Q: What chemical problem does this site on SwrD, a swarming motility protein from Oscillospiraceae, pose for a nanobody?

A: It is a patch of strands and loops where aromatic and aliphatic side chains lie among charged and polar ones. A binder has to cover the greasy parts without leaving polar groups cut off from both water and hydrogen-bond partners.

Q: The target is: MIELTQLNGAPFLLNCNLIETIENIPETKISLTTGKYYLVQEERKEIIRKIISYQRMIYKNMICIEGLRPQD

The starting nanobody is: QVQLVESGGGSVQAGGSLRLSCAASGSSISNYYVGWYRQAPGKQRELVAAIAANGRTKYADFVKGRFTISRDNAKNTVYLQMNSLKPEDTAVYYCKALDESYHYYTSDDEYWGQGTQVTVSS

Here is the predicted structure of the unmutated complex.
């Protein structure tokens, strides 16, 4: 989940696994695989940064679960 | 439900100015995000400028400084003032409205006008 800001300033959490495309023209439009879309204040680069940060956190949790293995 | 009708298009020489109007009916535009889009032949439709219900504006990089979007809620109309027009600005211009009370949108939530032709001669 990543936190984003609607054009009216309202914050929301988005399941970033559902993102199909991100367009920056010049508003940032996030299209979901479900056929829904959001318009957000964040720029494309910031959204990508939030996704990467979230994925790193998930990966660290997966490593901790498997960190009982020798050699890890 | 809101209906949108664009006007103010036409032919103008390079360096000229036009003012486009997006007149709304059926509902007040006061709670709507409104954007101007354009589509030239053989190109994808692209955002030109947008104005939120709270008056905040955004512009595409290619038109910043030449175009000004504004809203007049009393007249239920959104305007696009286009100055210093170039032949590259030749396109059909559309307005689109989205109700800002929605959390997300589908294509059924988009209200589009029929478009107005802008032609800029060199």
């Amino acid at each position: 989940m990543i936190e984003l800001t609607q054009l009216n300033g309202a914050p929301f959490l988005l399941n970033c696994n559902l993102i199909e495309t991100i367009e920056n023209i010049p508003e940032t439009k996030i299209s979901l695989t479900t056929g829904k879309y959001y318009l957000v204040q964040e720029e494309r680069k910031e959204i990508i940064r939030k996704i990467i940060s979230y994925q790193r956190m998930i990966y660290k949790n997966m490593i901790c679960i498997e960190g009982l293995r020798p050699q890890d | 439900q809101v209906q949108l009708v664009e006007s103010g298009g036409g032919s103008v020489q390079a360096g000229g100015s036009l003012r486009l109007s997006c007149a709304a009916s059926g509902s007040s535009i006061s709670n709507y995000y409104v954007g101007w889009y354009r589509q030239a032949p053989g190109k994808q439709r692209e955002l030109v400028a947008a104005i939120a219900a709270n008056g905040r504006t955004k512009y595409a990089d290619f038109v910043k400084g030449r175009f000004t979007i504004s809203r007049d809620n009393a007249k239920n109309t959104v305007y696009l003032q286009m100055n210093s027009l170039k032949p590259e600005d030749t396109a059909v211009y559309y307005c689109k409205a989205l109700d800002e009370s929605y959390h997300y949108y589908t294509s059924d939530d988009e209200y589009w006008g029929q478009g107005t032709q802008v032609t800029v001669s060199s």

How should I read the comparisons?

A: All structures and outcomes here are computed, and none is confirmed by experiment. Each variant is one mutation on the running best, initially the starting design. Residues are numbered sequentially along each chain, not by an antibody scheme.

Q: Does changing the binder's leucine 98 to valine tend to improve or spoil binding?

A: It is predicted to spoil it. Leu98, in CDR3, rests against the target's Leu39, whereas the valine variant has no reliable pose. Valine is also hydrophobic but shorter, so reach may matter here.

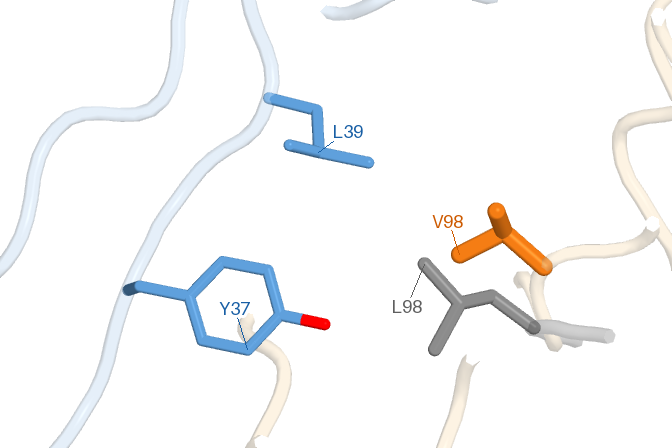
Leucine 98 to valine beside the target's Tyr37 and Leu39; close-ups show the old side chain in gray, the new in orange and target residues in blue. The close-ups each come from a single predicted structure, whose polar contacts are dashed; the text goes by what most predictions agree on, which may be fewer bonds.

Q: Does glutamate 110 to phenylalanine help or hurt?

A: Neither, in the prediction. Glu110 in CDR3 lies against the target's Tyr37 and hydrogen-bonds to it; phenylalanine instead meets the target's Ile25 and Leu39, and the pose shifts. The binder's own Tyr37 gains contact with the target's Pro26 and Glu27, and its Asn54 bonds to the target's Asn8 backbone, while its Leu47 leaves Ile25. These exchanges seem to cancel, so the starting design stays.

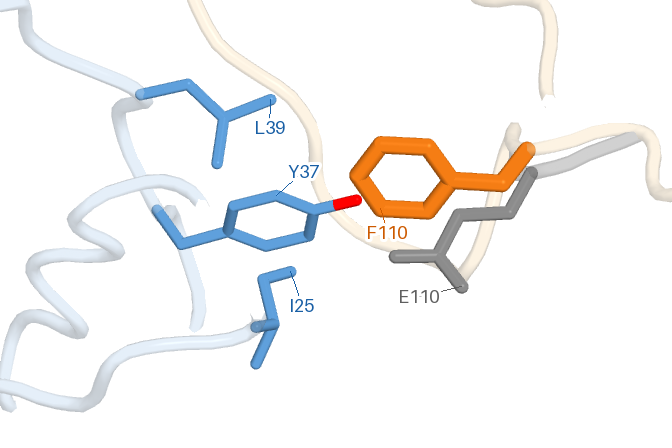
Glutamate 110 to phenylalanine, with the old binder laid onto the new pose, near the target's Ile25, Tyr37 and Leu39.

Q: With tyrosine 59 to leucine, is binding tightened or loosened?

A: Seemingly neither, as modelled. Both side chains at this CDR2 position only graze the target's Pro26, so there is probably little to gain or lose.

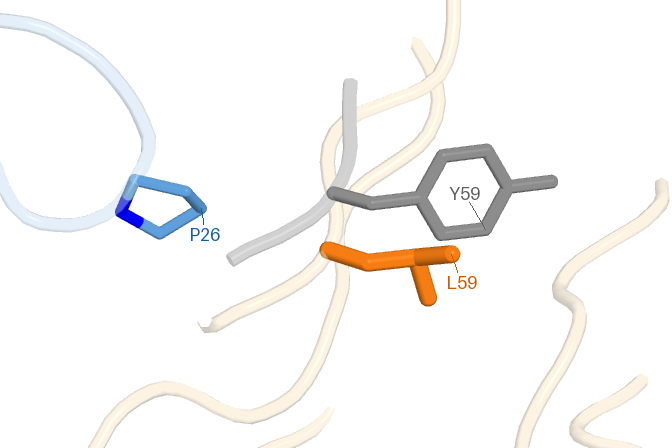
Tyrosine 59 to leucine near the target's Pro26.

Q: Would serine 28 to threonine make the binder better?

A: Probably not; predicted binding looks unchanged. This CDR1 position has no lasting contact with the target, with or without the extra methyl group.

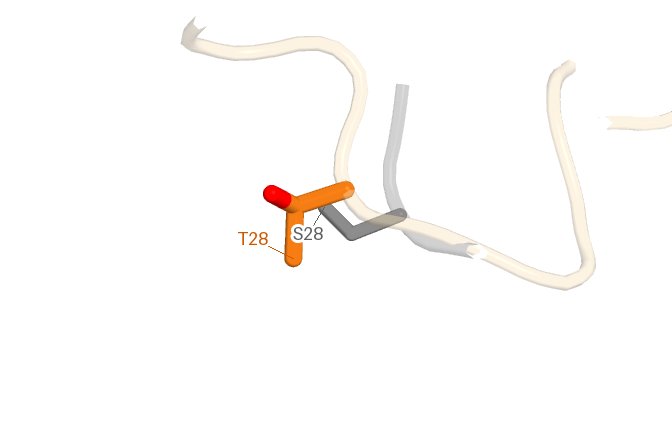
Serine 28 to threonine, with no target residue close enough to draw.

Q: Does tyrosine 33 to aspartate weaken binding?

A: Yes, it is predicted to. Tyr33 in CDR1 lies against the target's Leu7 and Leu39, and with aspartate the complex has no dependable arrangement. A short, charged side chain is presumably a poor replacement for a ring covering two leucines.

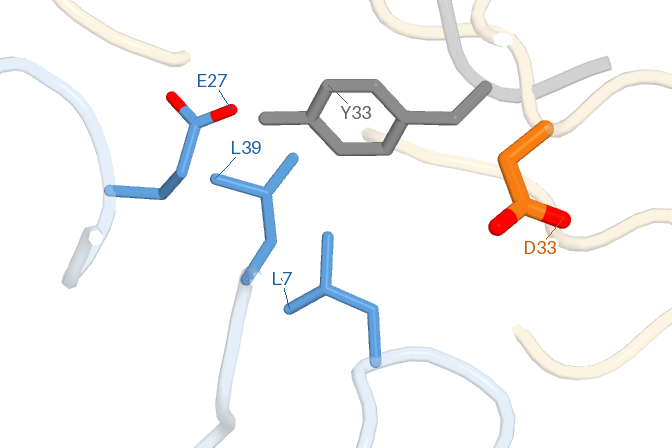
Tyrosine 33 to aspartate among the target's Leu7, Glu27 and Leu39.

Q: Does tyrosine 105 to aspartate tend to improve binding or spoil it?

A: It tends to spoil it in the prediction. Tyr105 in CDR3 holds the target's Tyr37 in two ways, by a backbone-to-backbone hydrogen bond and by side-chain packing. Aspartate keeps the backbone atoms yet gives no trustworthy pose, which suggests that the side chain matters.

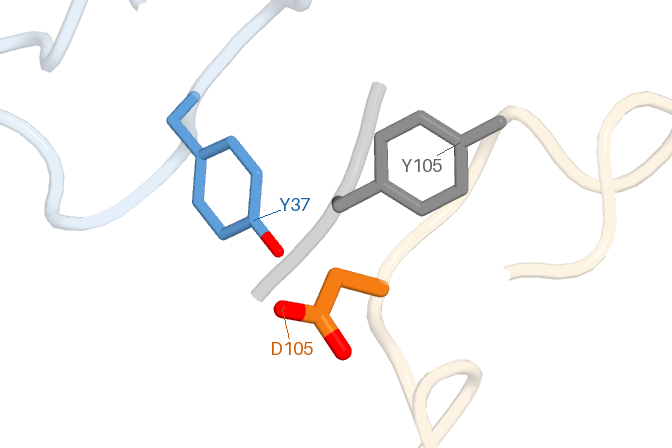
Tyrosine 105 to aspartate, with the variant laid onto the earlier design's pose, beside the target's Tyr37.

Q: Does tyrosine 104 to phenylalanine help or hurt?

A: Neither, by the calculation. Either ring at this CDR3 position sits against the target's Lys36 and Tyr38, so the hydroxyl appears dispensable. The binder's Lys58 also picks up contact with the target's Glu27, to no evident benefit, and the tyrosine stays.

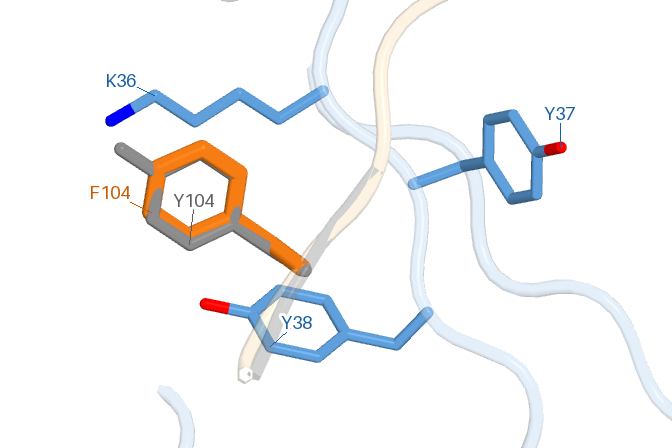
Tyrosine 104 to phenylalanine beside the target's Lys36, Tyr37 and Tyr38.

Q: With arginine 56 to glutamate, is binding tighter or looser?

A: Apparently neither, in the prediction. Arg56 in CDR2 hydrogen-bonds to the backbone of the target's Leu7, while glutamate makes no persistent contact. That bond seems to be worth little, perhaps because water can take its place.

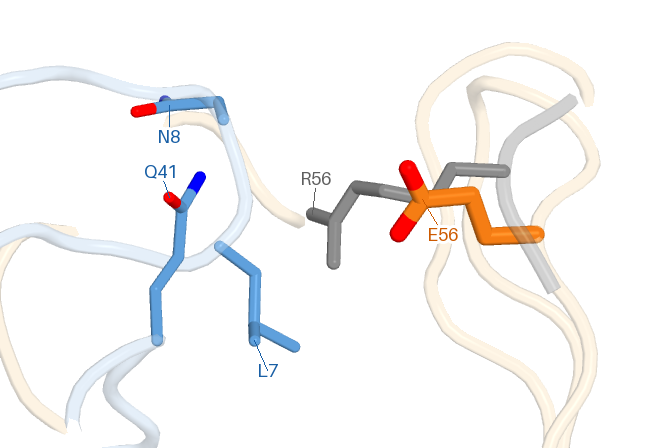
Arginine 56 to glutamate near the target's Leu7, Asn8 and Gln41.

Q: Would tyrosine 105 to arginine make a better binder?

A: Probably not; predicted binding looks worse. The tyrosine's backbone bond and packing with the target's Tyr37 give way to an uncertain pose. Charges of both signs fare badly here, so the lost ring is a likely common cause.

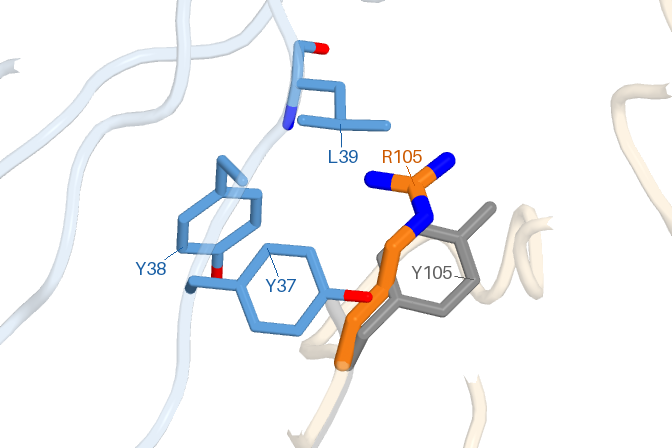
Tyrosine 105 to arginine beside the target's Tyr37, Tyr38 and Leu39.

Q: Does histidine 103 to leucine weaken binding?

A: No, it is predicted to strengthen it. His103 in CDR3 makes a backbone hydrogen bond with the target's Gln6. Leucine instead nestles against Gln6 and two target aromatics, Phe12 and Tyr38. Covering those rings with a nonpolar side chain plausibly outweighs the bond. This variant becomes the running best.

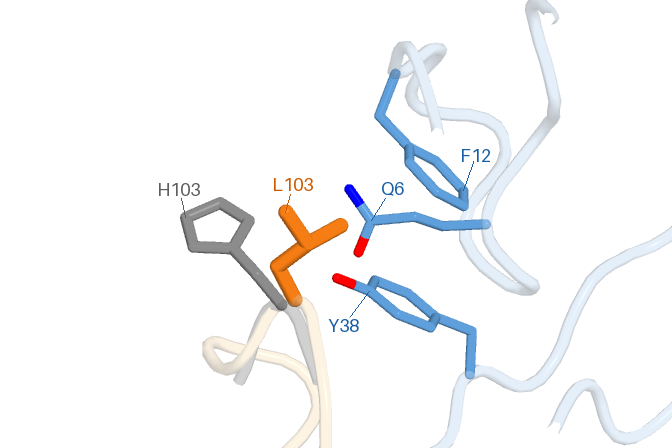
Histidine 103 to leucine among the target's Gln6, Phe12 and Tyr38.

Q: Does tyrosine 104 to lysine tend to improve or spoil binding?

A: It is predicted to spoil it badly. The ring's contacts with the target's Lys36 and Tyr38 go, and no reliable pose emerges. Lysine offers no flat face for packing, and its charge may be repelled by Lys36.

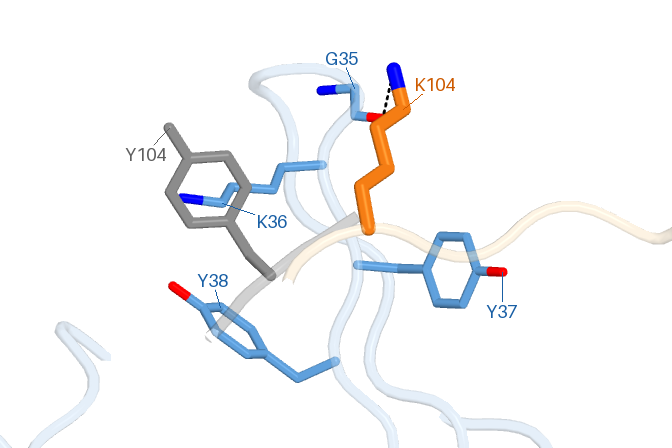
Tyrosine 104 to lysine near the target's Gly35, Lys36, Tyr37 and Tyr38.

Q: Does alanine 50 to serine help or hurt?

A: It helps, as modelled. Ala50 in CDR2 has no regular contact with the target, but serine hydrogen-bonds to the target's Glu27. The binder's Tyr33 switches from bonding with that glutamate to packing against it, and its Arg56 loses the bond to the target's Leu7. A compact hydroxyl seems to suit the carboxylate well. Ser50 joins Leu103 in the running best.

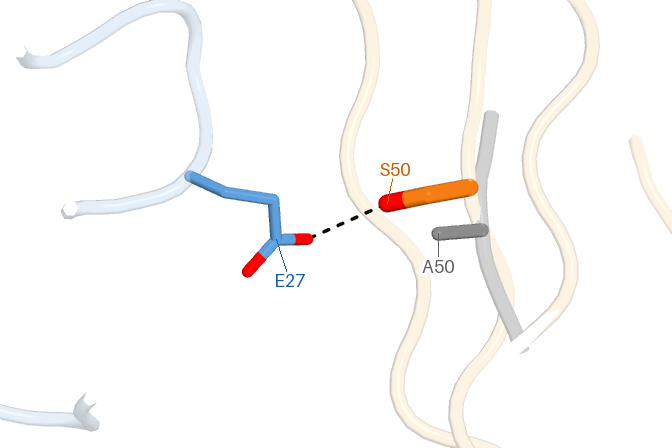
Alanine 50 to serine beside the target's Glu27.

Q: With tyrosine 104 to threonine, is binding tightened or loosened?

A: Loosened, by the look of the prediction. Threonine still touches the target's Lys36 and Tyr38, and the binder's Tyr33 regains its bond to the target's Glu27. The contacts alone do not explain the loss, though threonine presumably covers less surface than a ring.

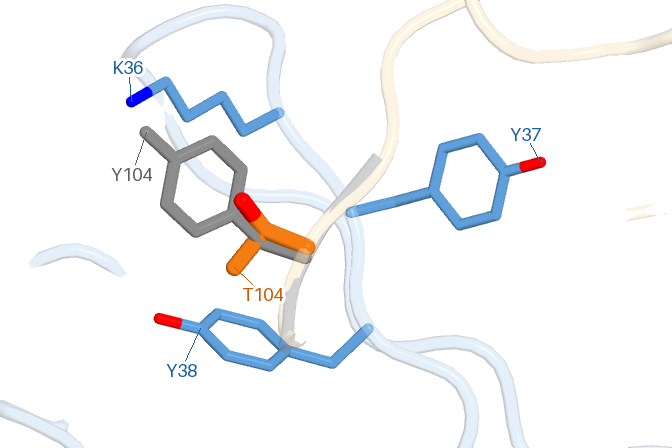
Tyrosine 104 to threonine beside the target's Lys36, Tyr37 and Tyr38.

Q: Would serine 50 to histidine make the binder better?

A: Probably not; it is computed to be worse. Histidine leans on the target's Glu27 without serine's hydrogen bond, and the binder's Tyr33 loses its packing there. The ring may be too bulky to place a donor where serine does.

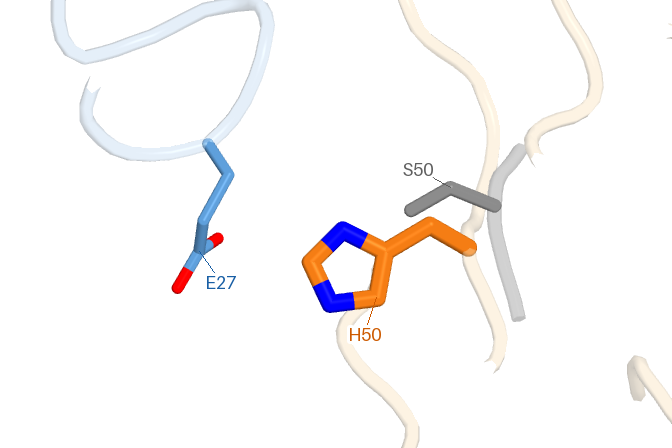
Serine 50 to histidine beside the target's Glu27.

Q: Does tyrosine 105 to glutamine weaken binding?

A: Yes, according to the prediction. Glutamine keeps both the backbone bond and the packing with the target's Tyr37, and the binder's Arg56 gains contact with the target's Gln41. No lost contact accounts for the decline, but a flexible polar chain may pack less well than an aromatic ring.

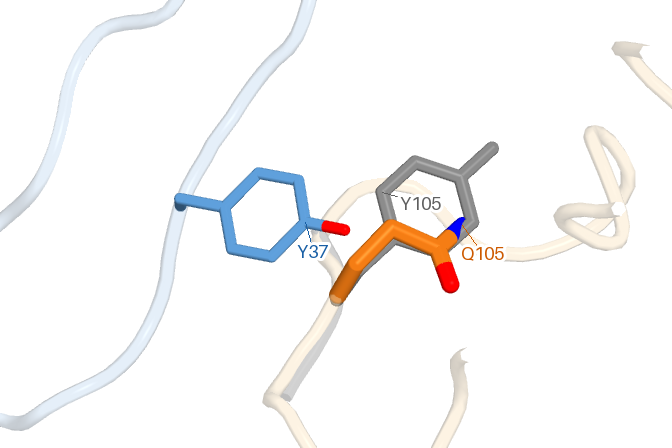
Tyrosine 105 to glutamine beside the target's Tyr37.

Q: Does leucine 98 to aspartate tend to improve binding or spoil it?

A: It spoils predicted binding severely. In the running best, Leu98 only brushes the target's Tyr37 and Leu39, yet aspartate leaves the pose undetermined. So light a contact hardly explains so large a loss; a carboxylate may be costly in these nonpolar surroundings, or may unsettle CDR3.

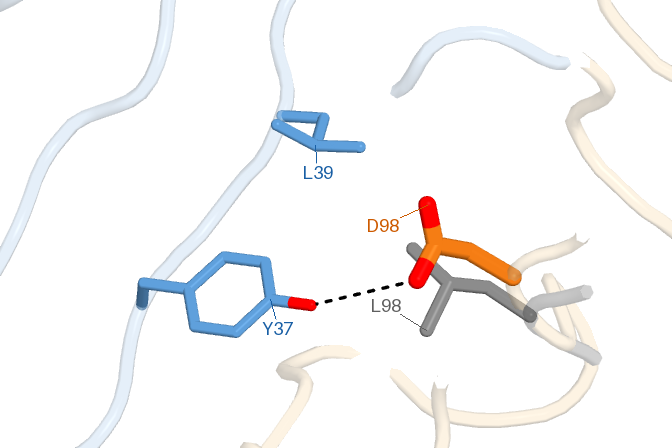
Leucine 98 to aspartate near the target's Tyr37 and Leu39.

Q: Does tyrosine 105 to tryptophan help or hurt?

A: It is predicted to help. Tryptophan preserves the backbone bond and packing with the target's Tyr37 and also reaches its Tyr38 and Leu39. The binder's Leu98 now packs against that same Tyr37, and its Asn54 bonds to the target's Leu7 backbone. Given the results for aspartate, arginine and glutamine, a broad aromatic face appears to be what suits this strand. Trp105 is carried forward in the running best.

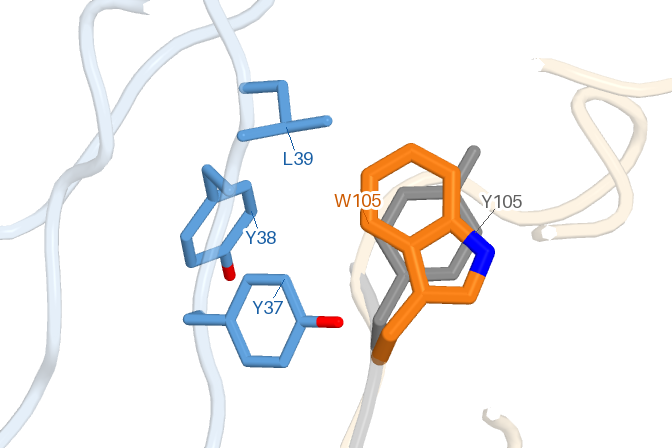
Tyrosine 105 to tryptophan along the target's Tyr37, Tyr38 and Leu39.

Q: With leucine 98 to glutamate, is binding tightened or loosened?

A: Greatly loosened, as modelled. Glutamate keeps leucine's contact with the target's Tyr37 and even adds a hydrogen bond to it. But two bonds vanish elsewhere, from the binder's Ser50 to the target's Glu27 and from its Asn54 to the target's Leu7. As with aspartate, the cost of taking a charge out of water may dominate.

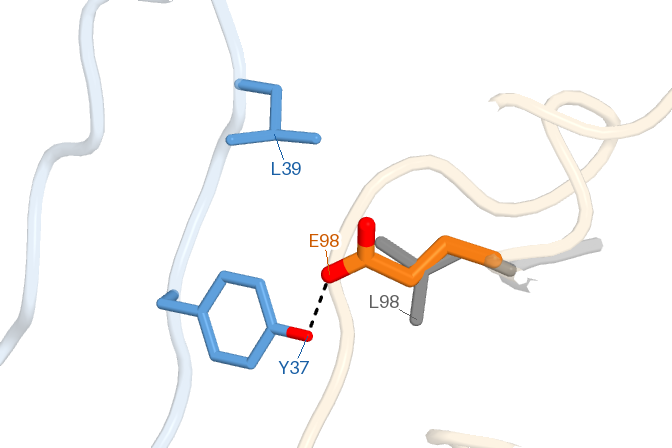
Leucine 98 to glutamate near the target's Tyr37 and Leu39.

Q: Would tyrosine 104 to phenylalanine make the binder better, now that its neighbours are Leu103 and Trp105?

A: Probably not; predicted binding again looks unchanged. Phenylalanine meets the target's Lys36 and Tyr38 just as tyrosine does. Set beside lysine and threonine, this points to the ring as the useful part. The running best keeps Tyr104.

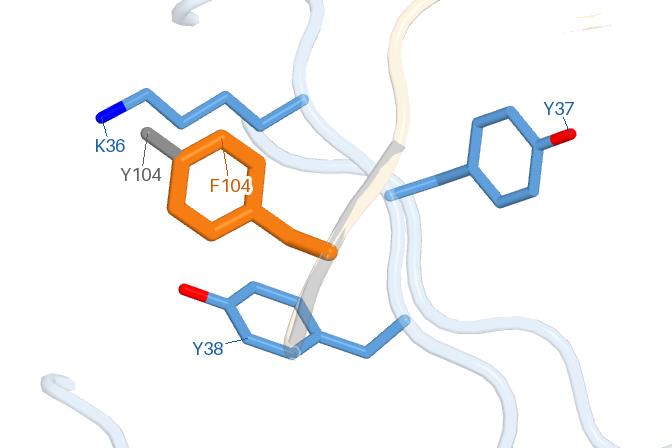
Tyrosine 104 to phenylalanine in the Trp105 design, beside the target's Lys36, Tyr37 and Tyr38.

Q: Which design is best overall?

A: The one combining histidine 103 to leucine, alanine 50 to serine and tyrosine 105 to tryptophan. It is predicted to bind far better than the start, though confidence in its modelled interface is only moderate.

Its sequence is: QVQLVESGGGSVQAGGSLRLSCAASGSSISNYYVGWYRQAPGKQRELVASIAANGRTKYADFVKGRFTISRDNAKNTVYLQMNSLKPEDTAVYYCKALDESYLYWTSDDEYWGQGTQVTVSS

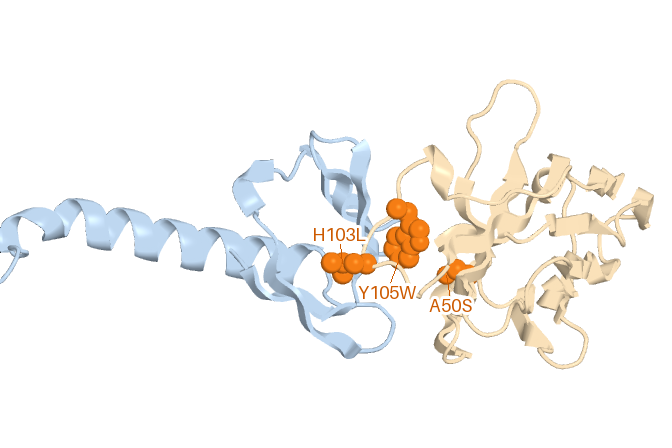
The whole final complex, with the target pale blue, the binder pale orange and the side chains that differ from the start as orange spheres.

Q: What does this target want from a binder?

A: The predictions favor a hydrophobic, aromatic stretch of CDR3 laid along the target's strand from Lys36 to Leu39. That means leucine at binder position 103 against the target's Phe12 and Tyr38, tyrosine or phenylalanine at 104 against Lys36 and Tyr38, and tryptophan at 105, bonded backbone to backbone with Tyr37 and spreading over to Leu39. They also favor keeping the binder's Leu98 beside the target's Tyr37, and its Tyr33 over the target's Leu7 and Leu39.

On the polar side, they favor a small hydrogen-bond donor, serine, at binder position 50 for the target's Glu27. The binder's Lys58 forms a salt bridge with the target's Glu43 in the final model, but no variant tests its worth. Binder positions 28, 56, 59 and 110 each tolerate the one substitution tried.

What they disfavor is charge in place of the binder's packing residues at 33, 98, 104 and 105, along with a shorter side chain at 98, loss of the ring at 104 or 105, and histidine's bulk at 50. An added hydrogen bond does not make up for a poorly suited side chain in these models.